Fitting an antibody to a charged helical site on a halobacterial integrase

This site on an integrase from Halobacteria presents a mixed chemical problem. A helical stretch rich in glutamate lies near a patch of arginine and lysine, with aromatic and aliphatic side chains among the charges. An antibody has to cover the nonpolar surface while offering partners to the charged groups it shields from water. All structures and binding outcomes here are predictions, with no affinity measurements behind them.

Target sequence: MGVYKTVEQVPDYARLSHYTASYSGRDVWSEYYNAELSDAAETVEYEAGLVEESWKGHMDECGRHHALAKPADVEAWFTKLVDRMQYKRAYNPYWVRLEEFYDYLVWHTDHPHTYHPARMAAGQGGVTNEIWCFKIRER

Starting antibody Fv: VH: QVQLQQSGPGLVKPSGTLSLTCAVSGASLSSGLHASWVRQSPGRGLEWIGGIVSSGRSYYSPSLKSRVTMSVDQPKNQFSLHLTSVTAADTAVYYCARRYEFLTYWGQGTLVTVSS VL: DIQLTQSPSSLSVSVGDRVTITCRASQAIGYYLAWYQQKPGKAPKLLLYATDVRQSGVPSRFSGSGSGTDFTLTISSLQPEDFATYYCQHLGLRGFFGGGTKVEIK

Co-folded model of the target and the binder:
Amino acid sequence: MGVYKTVEQVPDYARLSHYTASYSGRDVWSEYYNAELSDAAETVEYEAGLVEESWKGHMDECGRHHALAKPADVEAWFTKLVDRMQYKRAYNPYWVRLEEFYDYLVWHTDHPHTYHPARMAAGQGGVTNEIWCFKIRER
Amino acid sequence: QVQLQQSGPGLVKPSGTLSLTCAVSGASLSSGLHASWVRQSPGRGLEWIGGIVSSGRSYYSPSLKSRVTMSVDQPKNQFSLHLTSVTAADTAVYYCARRYEFLTYWGQGTLVTVSS
Amino acid sequence: DIQLTQSPSSLSVSVGDRVTITCRASQAIGYYLAWYQQKPGKAPKLLLYATDVRQSGVPSRFSGSGSGTDFTLTISSLQPEDFATYYCQHLGLRGFFGGGTKVEIK
Repeated sequence: MGVYKTVEQVPDYARLSHYTASYSGRDVWSEYYNAELSDAAETVEYEAGLVEESWKGHMDECGRHHALAKPADVEAWFTKLVDRMQYKRAYNPYWVRLEEFYDYLVWHTDHPHTYHPARMAAGQGGVTNEIWCFKIRER
Repeated sequence: QVQLQQSGPGLVKPSGTLSLTCAVSGASLSSGLHASWVRQSPGRGLEWIGGIVSSGRSYYSPSLKSRVTMSVDQPKNQFSLHLTSVTAADTAVYYCARRYEFLTYWGQGTLVTVSS
Repeated sequence: DIQLTQSPSSLSVSVGDRVTITCRASQAIGYYLAWYQQKPGKAPKLLLYATDVRQSGVPSRFSGSGSGTDFTLTISSLQPEDFATYYCQHLGLRGFFGGGTKVEIK
């Protein structure tokens, strides 16, 4: 599960683009928030709000639902973020929250996700790989 | 470019209601954004009054909570402050503010004087 | 509710001096602290966010440090344009400010 290096290697039936119609108009971020973060501290609520606004805005520009990103969408987003903030701030809260959002989608049976777009992007190099390397140093 | 333009009366009678509006251009008010009001009395520092997110959830300073309400008009891309039962202690410059990512954008400020 | 206590409340200093201002939170806030500069009649200007990250265009003589509850703004060599009042603010849903520190000419 999830061993493909690029979205082009994923079988058509498993590609997230296949699910566009079933996600149209659905606020999946709020589902994630209510499932995982509803009792979180105010700091986490604040962080989730920052990430939600930025991620949804970016995905609207890409023309894809915020739950159905391509790895290239994630790479493009972090490329924009590091132009206006330092890597440590792109890592926390932006990478941390986005990674947890897609972890939620991959692990829950109500979602068809068989790969993690953010981790797939990090595996391909680029800015997401640099941020992922920062994660290892911060552990 | 994001700009915040304040409007509202600069003079309010004691026991009346202070009402200010902040119009946002260059960005939309949306889920996860923070819109807030801050004031500064003469000879005093900055005081956070409260904030509201686009979902409608509001957070208010405990000292003002009983007298303050805030609202968002998403079609007009505006947010507003109402402070009731004002006294001379509420005389201040009032600022609206909006946080996007880690940045805060400020309105131009409105001096509101409470006087008979 | 988080309270921010700034110290000192004022400083009398000369151009070229190293200036240190502290901000203490009543409970841990991680790195969620901003510093502002305010001159009379103007809205506050953001200097630093997330404890130690300089806003674009802010000179390198401004730096920040700290975590948890104890935070510091440092001006390494004060310039004439740095005479102002400085505020810390919690970056959160409840954006409380510190009481301010007025930096004035000796």

Residues are numbered sequentially along each chain, without an antibody numbering scheme. In the starting model, heavy-chain H34 and R99 and light-chain Y32, L91 and L93 gather around target Y46, while heavy-chain E101 and F102 reach toward target R84 and R89. Each mutant is made from, and compared with, the best design so far, called the parent.

Heavy-chain H34L with light-chain R94H is predicted to weaken binding greatly. In the parent, the histidine rests against target Y46 and the arginine forms a salt bridge with target E42. The mutant cannot be placed reliably on the target. A shorter, mostly neutral histidine is probably a poor substitute in that salt bridge, but either mutation could be responsible, and both are dropped.

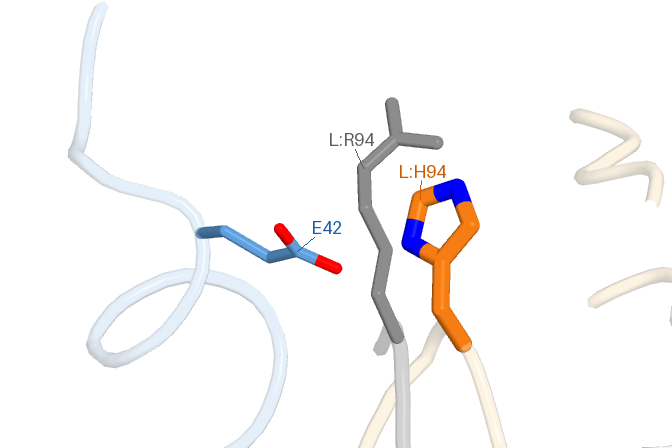
Light-chain R94H beside target E42, with the old side chain in gray, the new one in orange and the target in blue. Only one of the repeated predictions is pictured each time, with dashes for its possible hydrogen bonds; the text goes by what most predictions agree on, which may be fewer bonds.

With heavy-chain S30L, computed binding goes down sharply. This CDR-H1 serine only grazes target E53, so there is little contact to lose, and the mutant's position is too uncertain to explain the drop. Leucine may be too bulky or too nonpolar here. Serine stays.

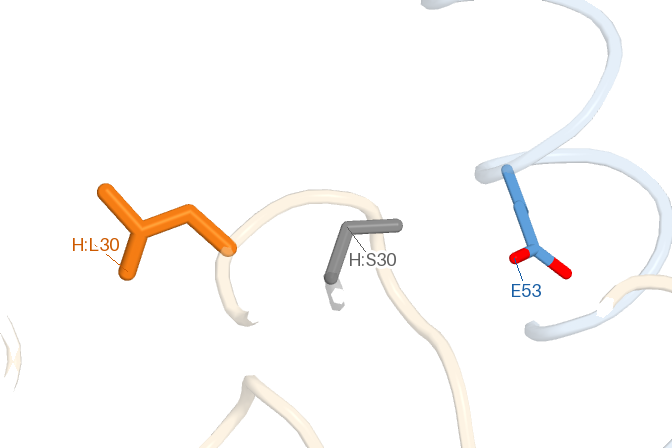
Heavy-chain S30L with target E53.

Heavy-chain Y100R is predicted to diminish binding severely. The CDR-H3 tyrosine lies against target E53, whereas the arginine mutant has no dependable binding geometry. Arginine could in principle pair with that glutamate, but it gives up the aromatic ring and may bring positive charge near target R84. The parent is unchanged.

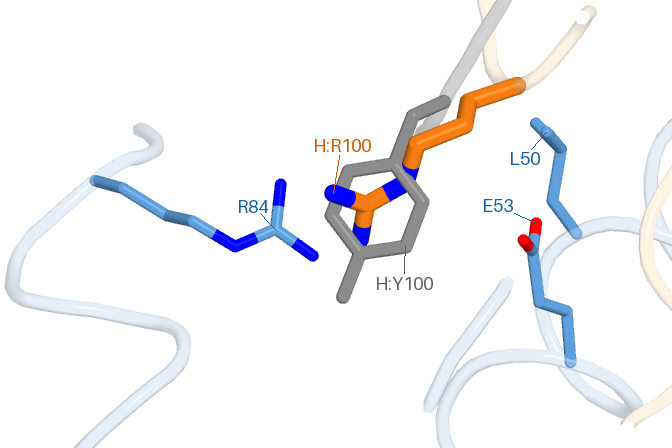
Heavy-chain Y100R with target L50, E53 and R84.

Heavy-chain Y100F is predicted to strengthen binding. Phenylalanine keeps the contact with target E53 and adds target S54. Nearby, heavy-chain H34 reaches target G49, and heavy-chain F102 trades target L50 for M85. Since only a hydroxyl is removed, the ring appears to be the useful part and may settle better without it. This mutant becomes the parent.

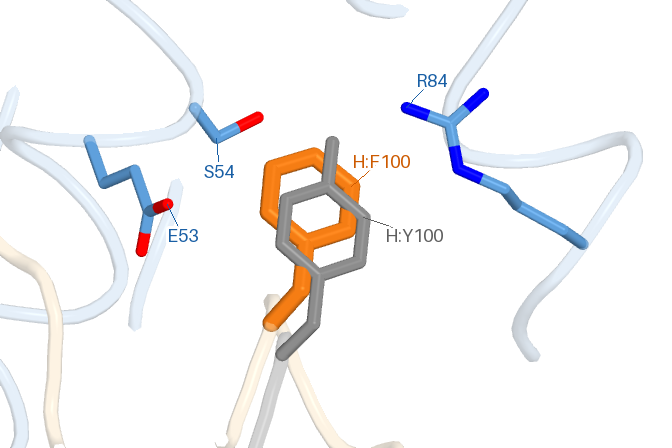
Heavy-chain Y100F with target E53, S54 and R84.

Combining heavy-chain Y59W and light-chain L91W sends computed binding far down. The parent's tyrosine hydrogen-bonds to target E45, and its leucine touches target Y46. No trustworthy complex emerges with the tryptophans. Crowding is plausible, though it cannot be assigned to either position, and neither mutation is kept.

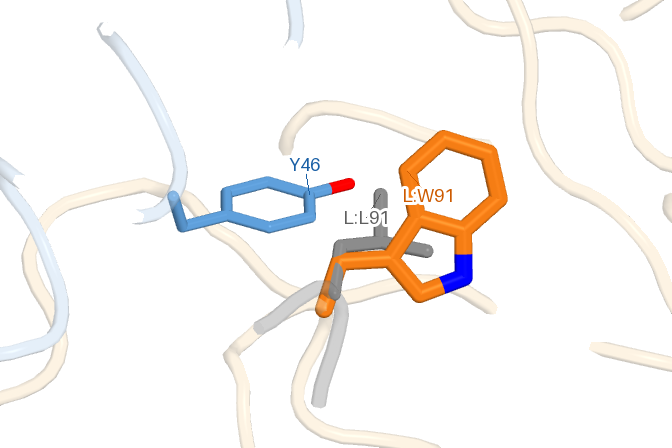
Light-chain L91W, overlaid on the parent's pose, with target Y46.

Light-chain L93Y is predicted to weaken binding markedly. This CDR-L3 leucine nestles against target E42, E45 and Y46, across neighboring turns of a helix. The mutant's placement is uncertain, but a longer, rigid ring may not fit where the branched leucine does. Leucine remains.

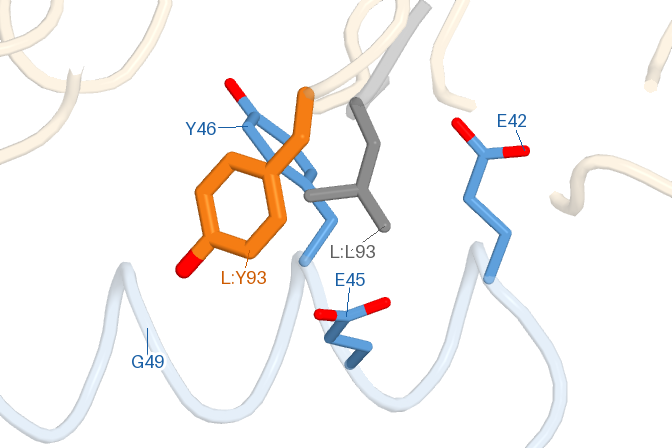
Light-chain L93Y with target E42, E45, Y46 and G49.

For heavy-chain F100L, computed binding goes down. Leucine still touches target E53 but no longer reaches S54. Heavy-chain F102 regains target L50, yet heavy-chain H34 loses target G49, heavy-chain E101 stops packing against target S54, and heavy-chain R99 loses a hydrogen bond to target Y46. The flat ring seems to support its neighbors in a way that hydrophobicity alone does not, and it is retained.

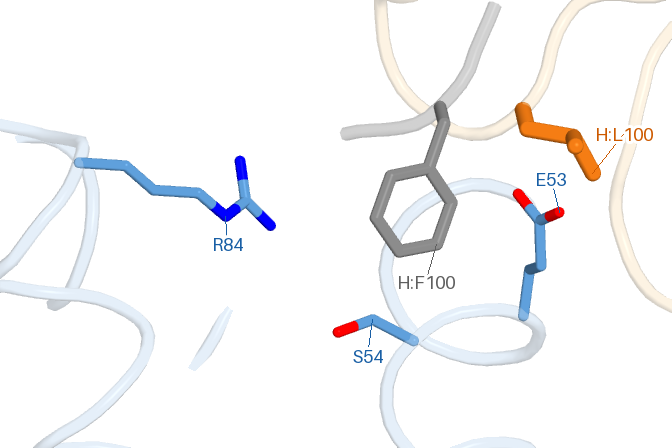
Heavy-chain F100L with target E53, S54 and R84.

Heavy-chain Y59D is predicted to diminish binding. The CDR-H2 tyrosine's hydrogen bond to target E45 disappears, and aspartate finds no lasting partner, probably because it is short and repelled by the glutamates. The light chain also loses contacts: Y31 with the backbone of target N92, A50 with target R89, and R94 with target E42. The mutation is discarded.

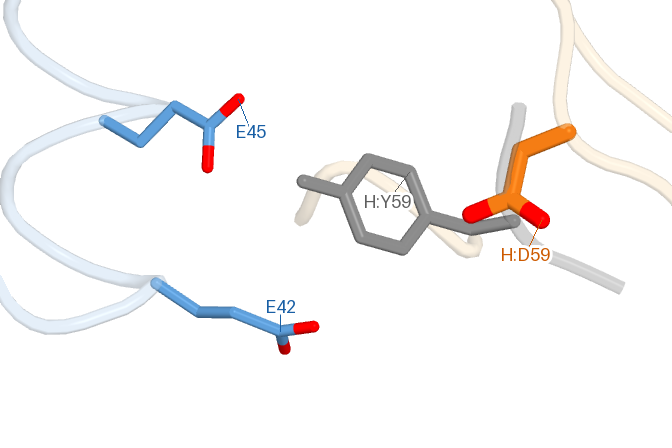
Heavy-chain Y59D with target E42 and E45.

With heavy-chain F102R, computed binding goes down steeply. The parent's CDR-H3 ring sits among target M85, R89, P93 and Y94, and the mutant has no well-defined position on the target. Arginine would presumably put a charge into a largely nonpolar patch, beside another arginine. Phenylalanine stays.

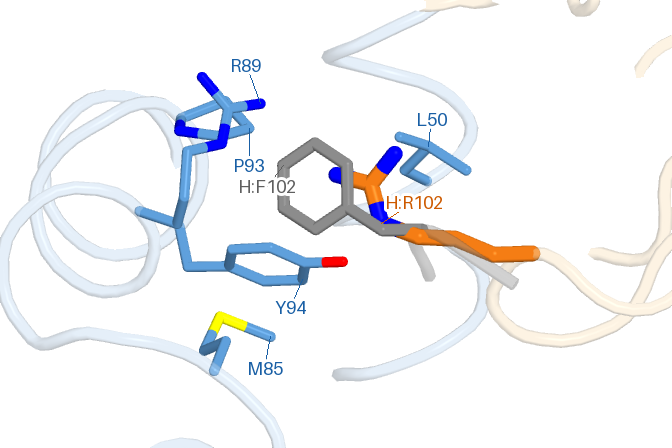
Heavy-chain F102R with target L50, M85, R89, P93 and Y94.

Light-chain V53N is predicted to boost binding. The CDR-L2 valine simply leans on Q86, in a target loop. Asparagine preserves that contact and adds a hydrogen bond to the same residue's backbone, a likely source of the gain. The heavy chain adjusts too: E101 adds a backbone hydrogen bond with target R84, L103 touches that arginine, and F102 exchanges target M85 for L50. Light-chain Y32 stops packing against target E47. V53N joins heavy-chain Y100F in the parent.

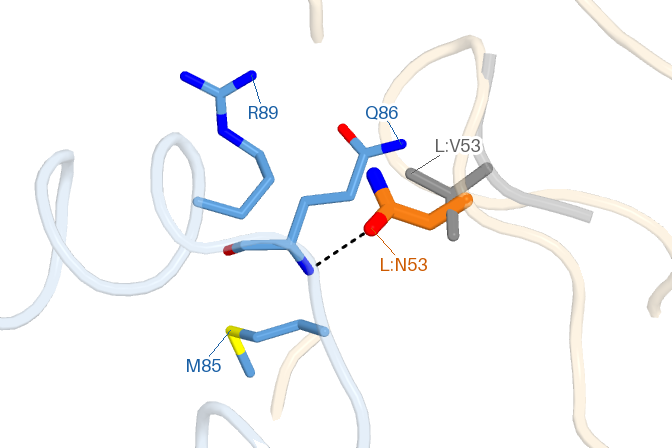
Light-chain V53N with target M85, Q86 and R89.

Light-chain Y31L is predicted to weaken binding greatly. Both residues lie against target R89, but only the CDR-L1 tyrosine hydrogen-bonds to target N92, including its backbone. Light-chain Y32 recovers its packing with target E47, apparently too little to compensate. Tyrosine's reach and hydroxyl seem to matter here, and it is kept.

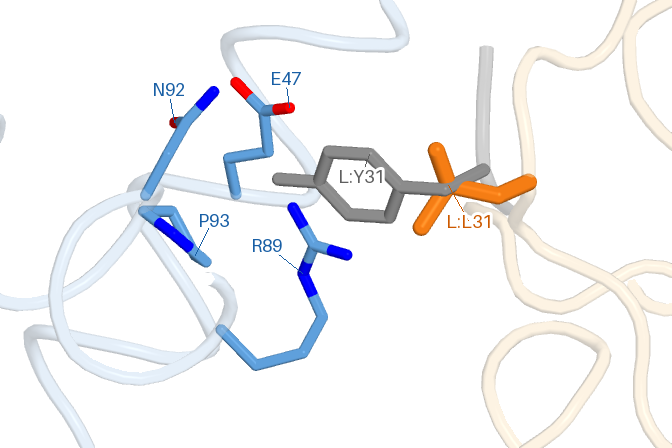
Light-chain Y31L with target E47, R89, N92 and P93.

With heavy-chain R99E, computed binding goes up. The CDR-H3 arginine rests against target Y46, while glutamate keeps that contact, hydrogen-bonds to the tyrosine and also touches target L50. Light-chain Y32 again packs against target E47. Adding an acid near an acidic helix may seem unpromising, but a shorter side chain that accepts a hydrogen bond appears to suit this particular spot. The mutation is carried forward.

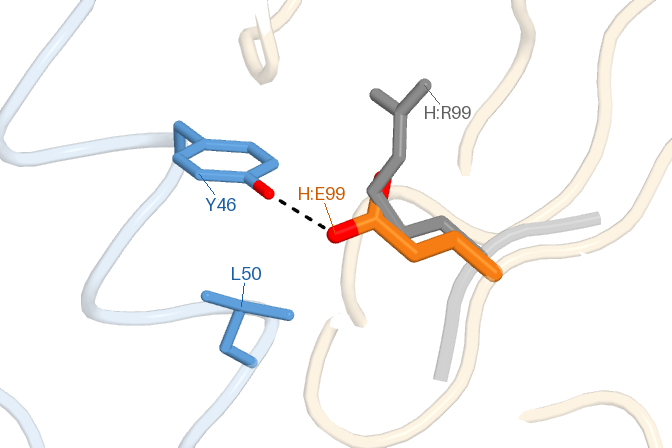
Heavy-chain R99E with target Y46 and L50.

Heavy-chain Y59F and E101P together are predicted to diminish binding severely. The first removes the hydroxyl that bonds to target E45. The second removes a glutamate that pairs with target R84, hydrogen-bonds to target S54 and touches target L81, and proline may also distort the loop. With no reliable model of the complex and both changes made at once, their effects cannot be separated. The parent stands.

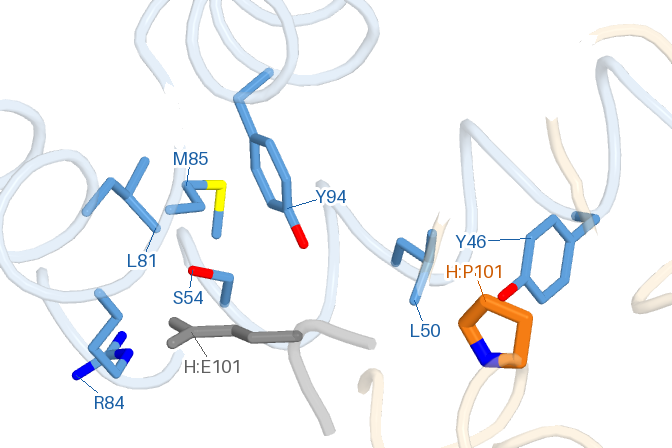
Heavy-chain E101P, overlaid on the parent's pose, with target residues including S54, L81 and R84.

Heavy-chain L33F brings computed binding far down. This CDR-H1 leucine makes only glancing contact with target E53, and the mutant's placement is unresolved, so the contacts do not explain the result. The larger ring might disturb the antibody's own loop packing. It is not adopted.

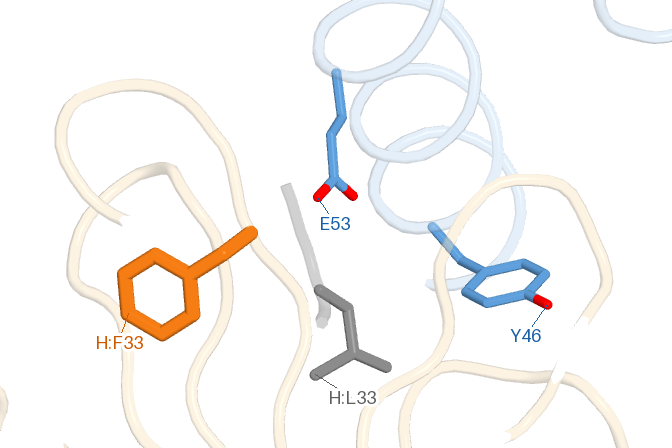
Heavy-chain L33F, overlaid on the parent's pose, with target Y46 and E53.

Heavy-chain L103V with light-chain G30K is predicted to strengthen binding. Neither original residue has a persistent target contact in the current parent. The new lysine forms a salt bridge with target E47, the valine just brushes target R84, and light-chain Y31 gains a hydrogen bond to target N92. The charge pair is chemically attractive, but neither mutation is tested alone, so the gain belongs to the combination. Both enter the parent.

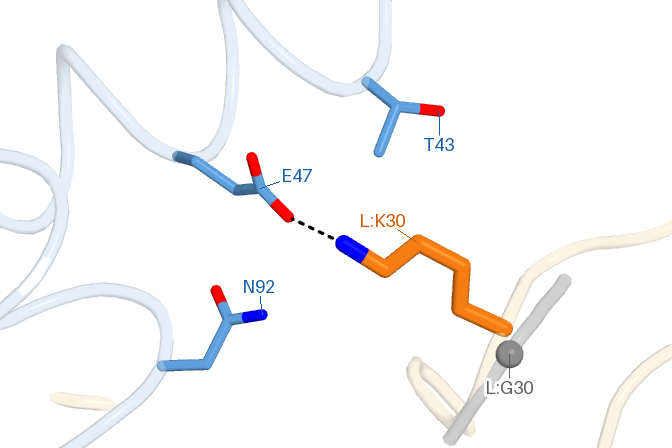
Light-chain G30K with target T43, E47 and N92.

For heavy-chain E101M, computed binding goes down sharply. Methionine still touches target S54 but loses the hydrogen bond to it, the contact with target L81, and both the salt bridge and the backbone hydrogen bond with target R84. Light-chain D52 gains a salt bridge to target R89, while heavy-chain F102 loses that residue and light-chain Y31 loses hydrogen bonds to target R89 and N92. The carboxylate appears to anchor this whole region, and glutamate stays.

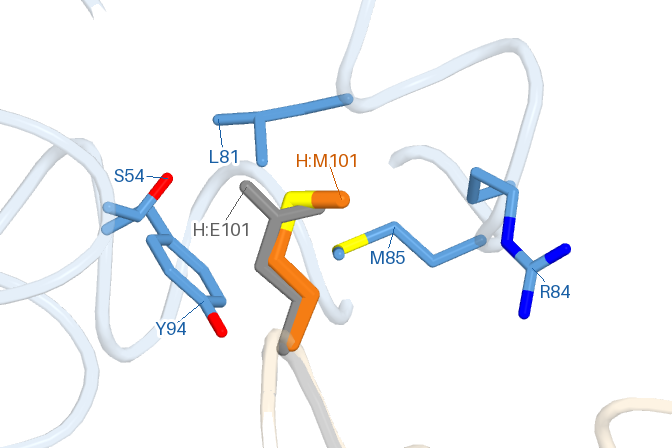
Heavy-chain E101M with target S54, L81, R84, M85 and Y94.

Heavy-chain F102Q is predicted to weaken binding. Phenylalanine spans target L50, M85, R89, P93 and Y94, of which glutamine retains only L50. Light-chain D52 gains a hydrogen bond to target Q86, but light-chain Y31 loses bonds to target R89 and N92. The setback is milder than with arginine, consistent with a patch that prefers a nonpolar ring and tolerates a neutral amide better than a positive charge. The parent is retained.

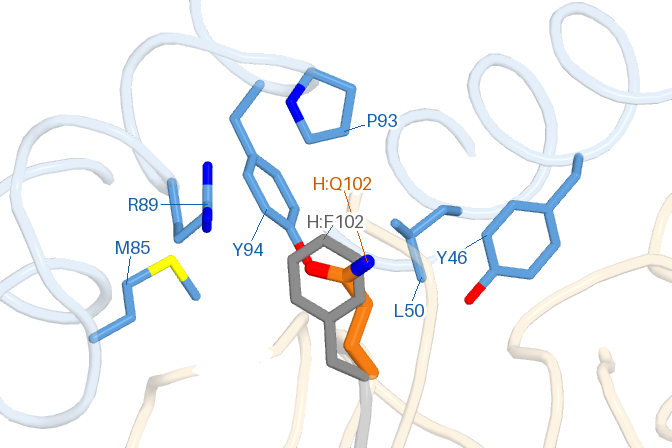
Heavy-chain F102Q with target Y46, L50, M85, R89, P93 and Y94.

The best design overall carries heavy-chain R99E, Y100F and L103V with light-chain G30K and V53N. It is predicted to bind far more strongly than the starting antibody, and its interface is modelled with confidence.

Final sequence: VH: QVQLQQSGPGLVKPSGTLSLTCAVSGASLSSGLHASWVRQSPGRGLEWIGGIVSSGRSYYSPSLKSRVTMSVDQPKNQFSLHLTSVTAADTAVYYCAREFEFVTYWGQGTLVTVSS VL: DIQLTQSPSSLSVSVGDRVTITCRASQAIKYYLAWYQQKPGKAPKLLLYATDNRQSGVPSRFSGSGSGTDFTLTISSLQPEDFATYYCQHLGLRGFFGGGTKVEIK

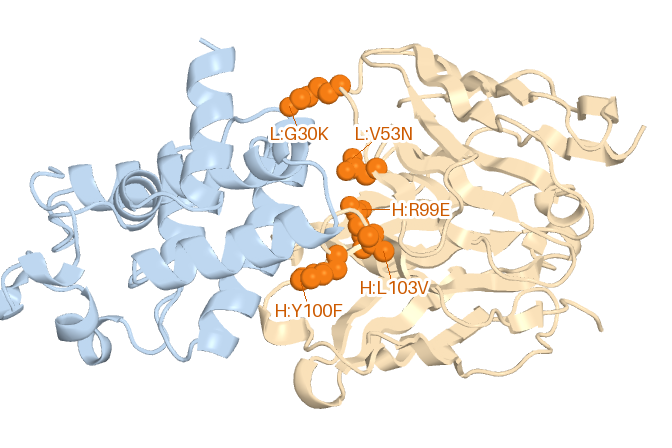
The whole final complex, with the target in pale blue, the antibody in pale orange and side chains that differ from the start as orange spheres.

The predictions favor a heavy-chain CDR-H3 in which acidic and aromatic side chains alternate. Its E99 hydrogen-bonds to target Y46, its F100 lies against target E53 and S54, its E101 engages target S54 and R84, and its F102 covers the patch around target L50, M85, P93 and Y94. Heavy-chain position 59 favors tyrosine, a hydrogen-bond donor to target E45, over an acid.

On the light chain, the models favor tyrosine at 31 to reach target N92, an amide at 53 for the backbone of target Q86, and leucine at 93 against the helix. Complementary charges complete the modelled interface: light-chain K30, R94 and D52 meet target E47, E42 and K88, respectively, while heavy-chain R57 and R98 meet target E45 and E53. The benefit of light-chain K30 is seen only together with heavy-chain V103.

The predictions argue against replacing the rings at heavy-chain 100 and 102, especially with arginine, and against removing the polar groups of heavy-chain E101 or light-chain Y31. They also disfavor extra bulk at heavy-chain 30 and 33 and light-chain 93. Despite the site's many glutamates, added positive charge is no general route to better predicted binding, since each side chain has to suit its immediate neighbors.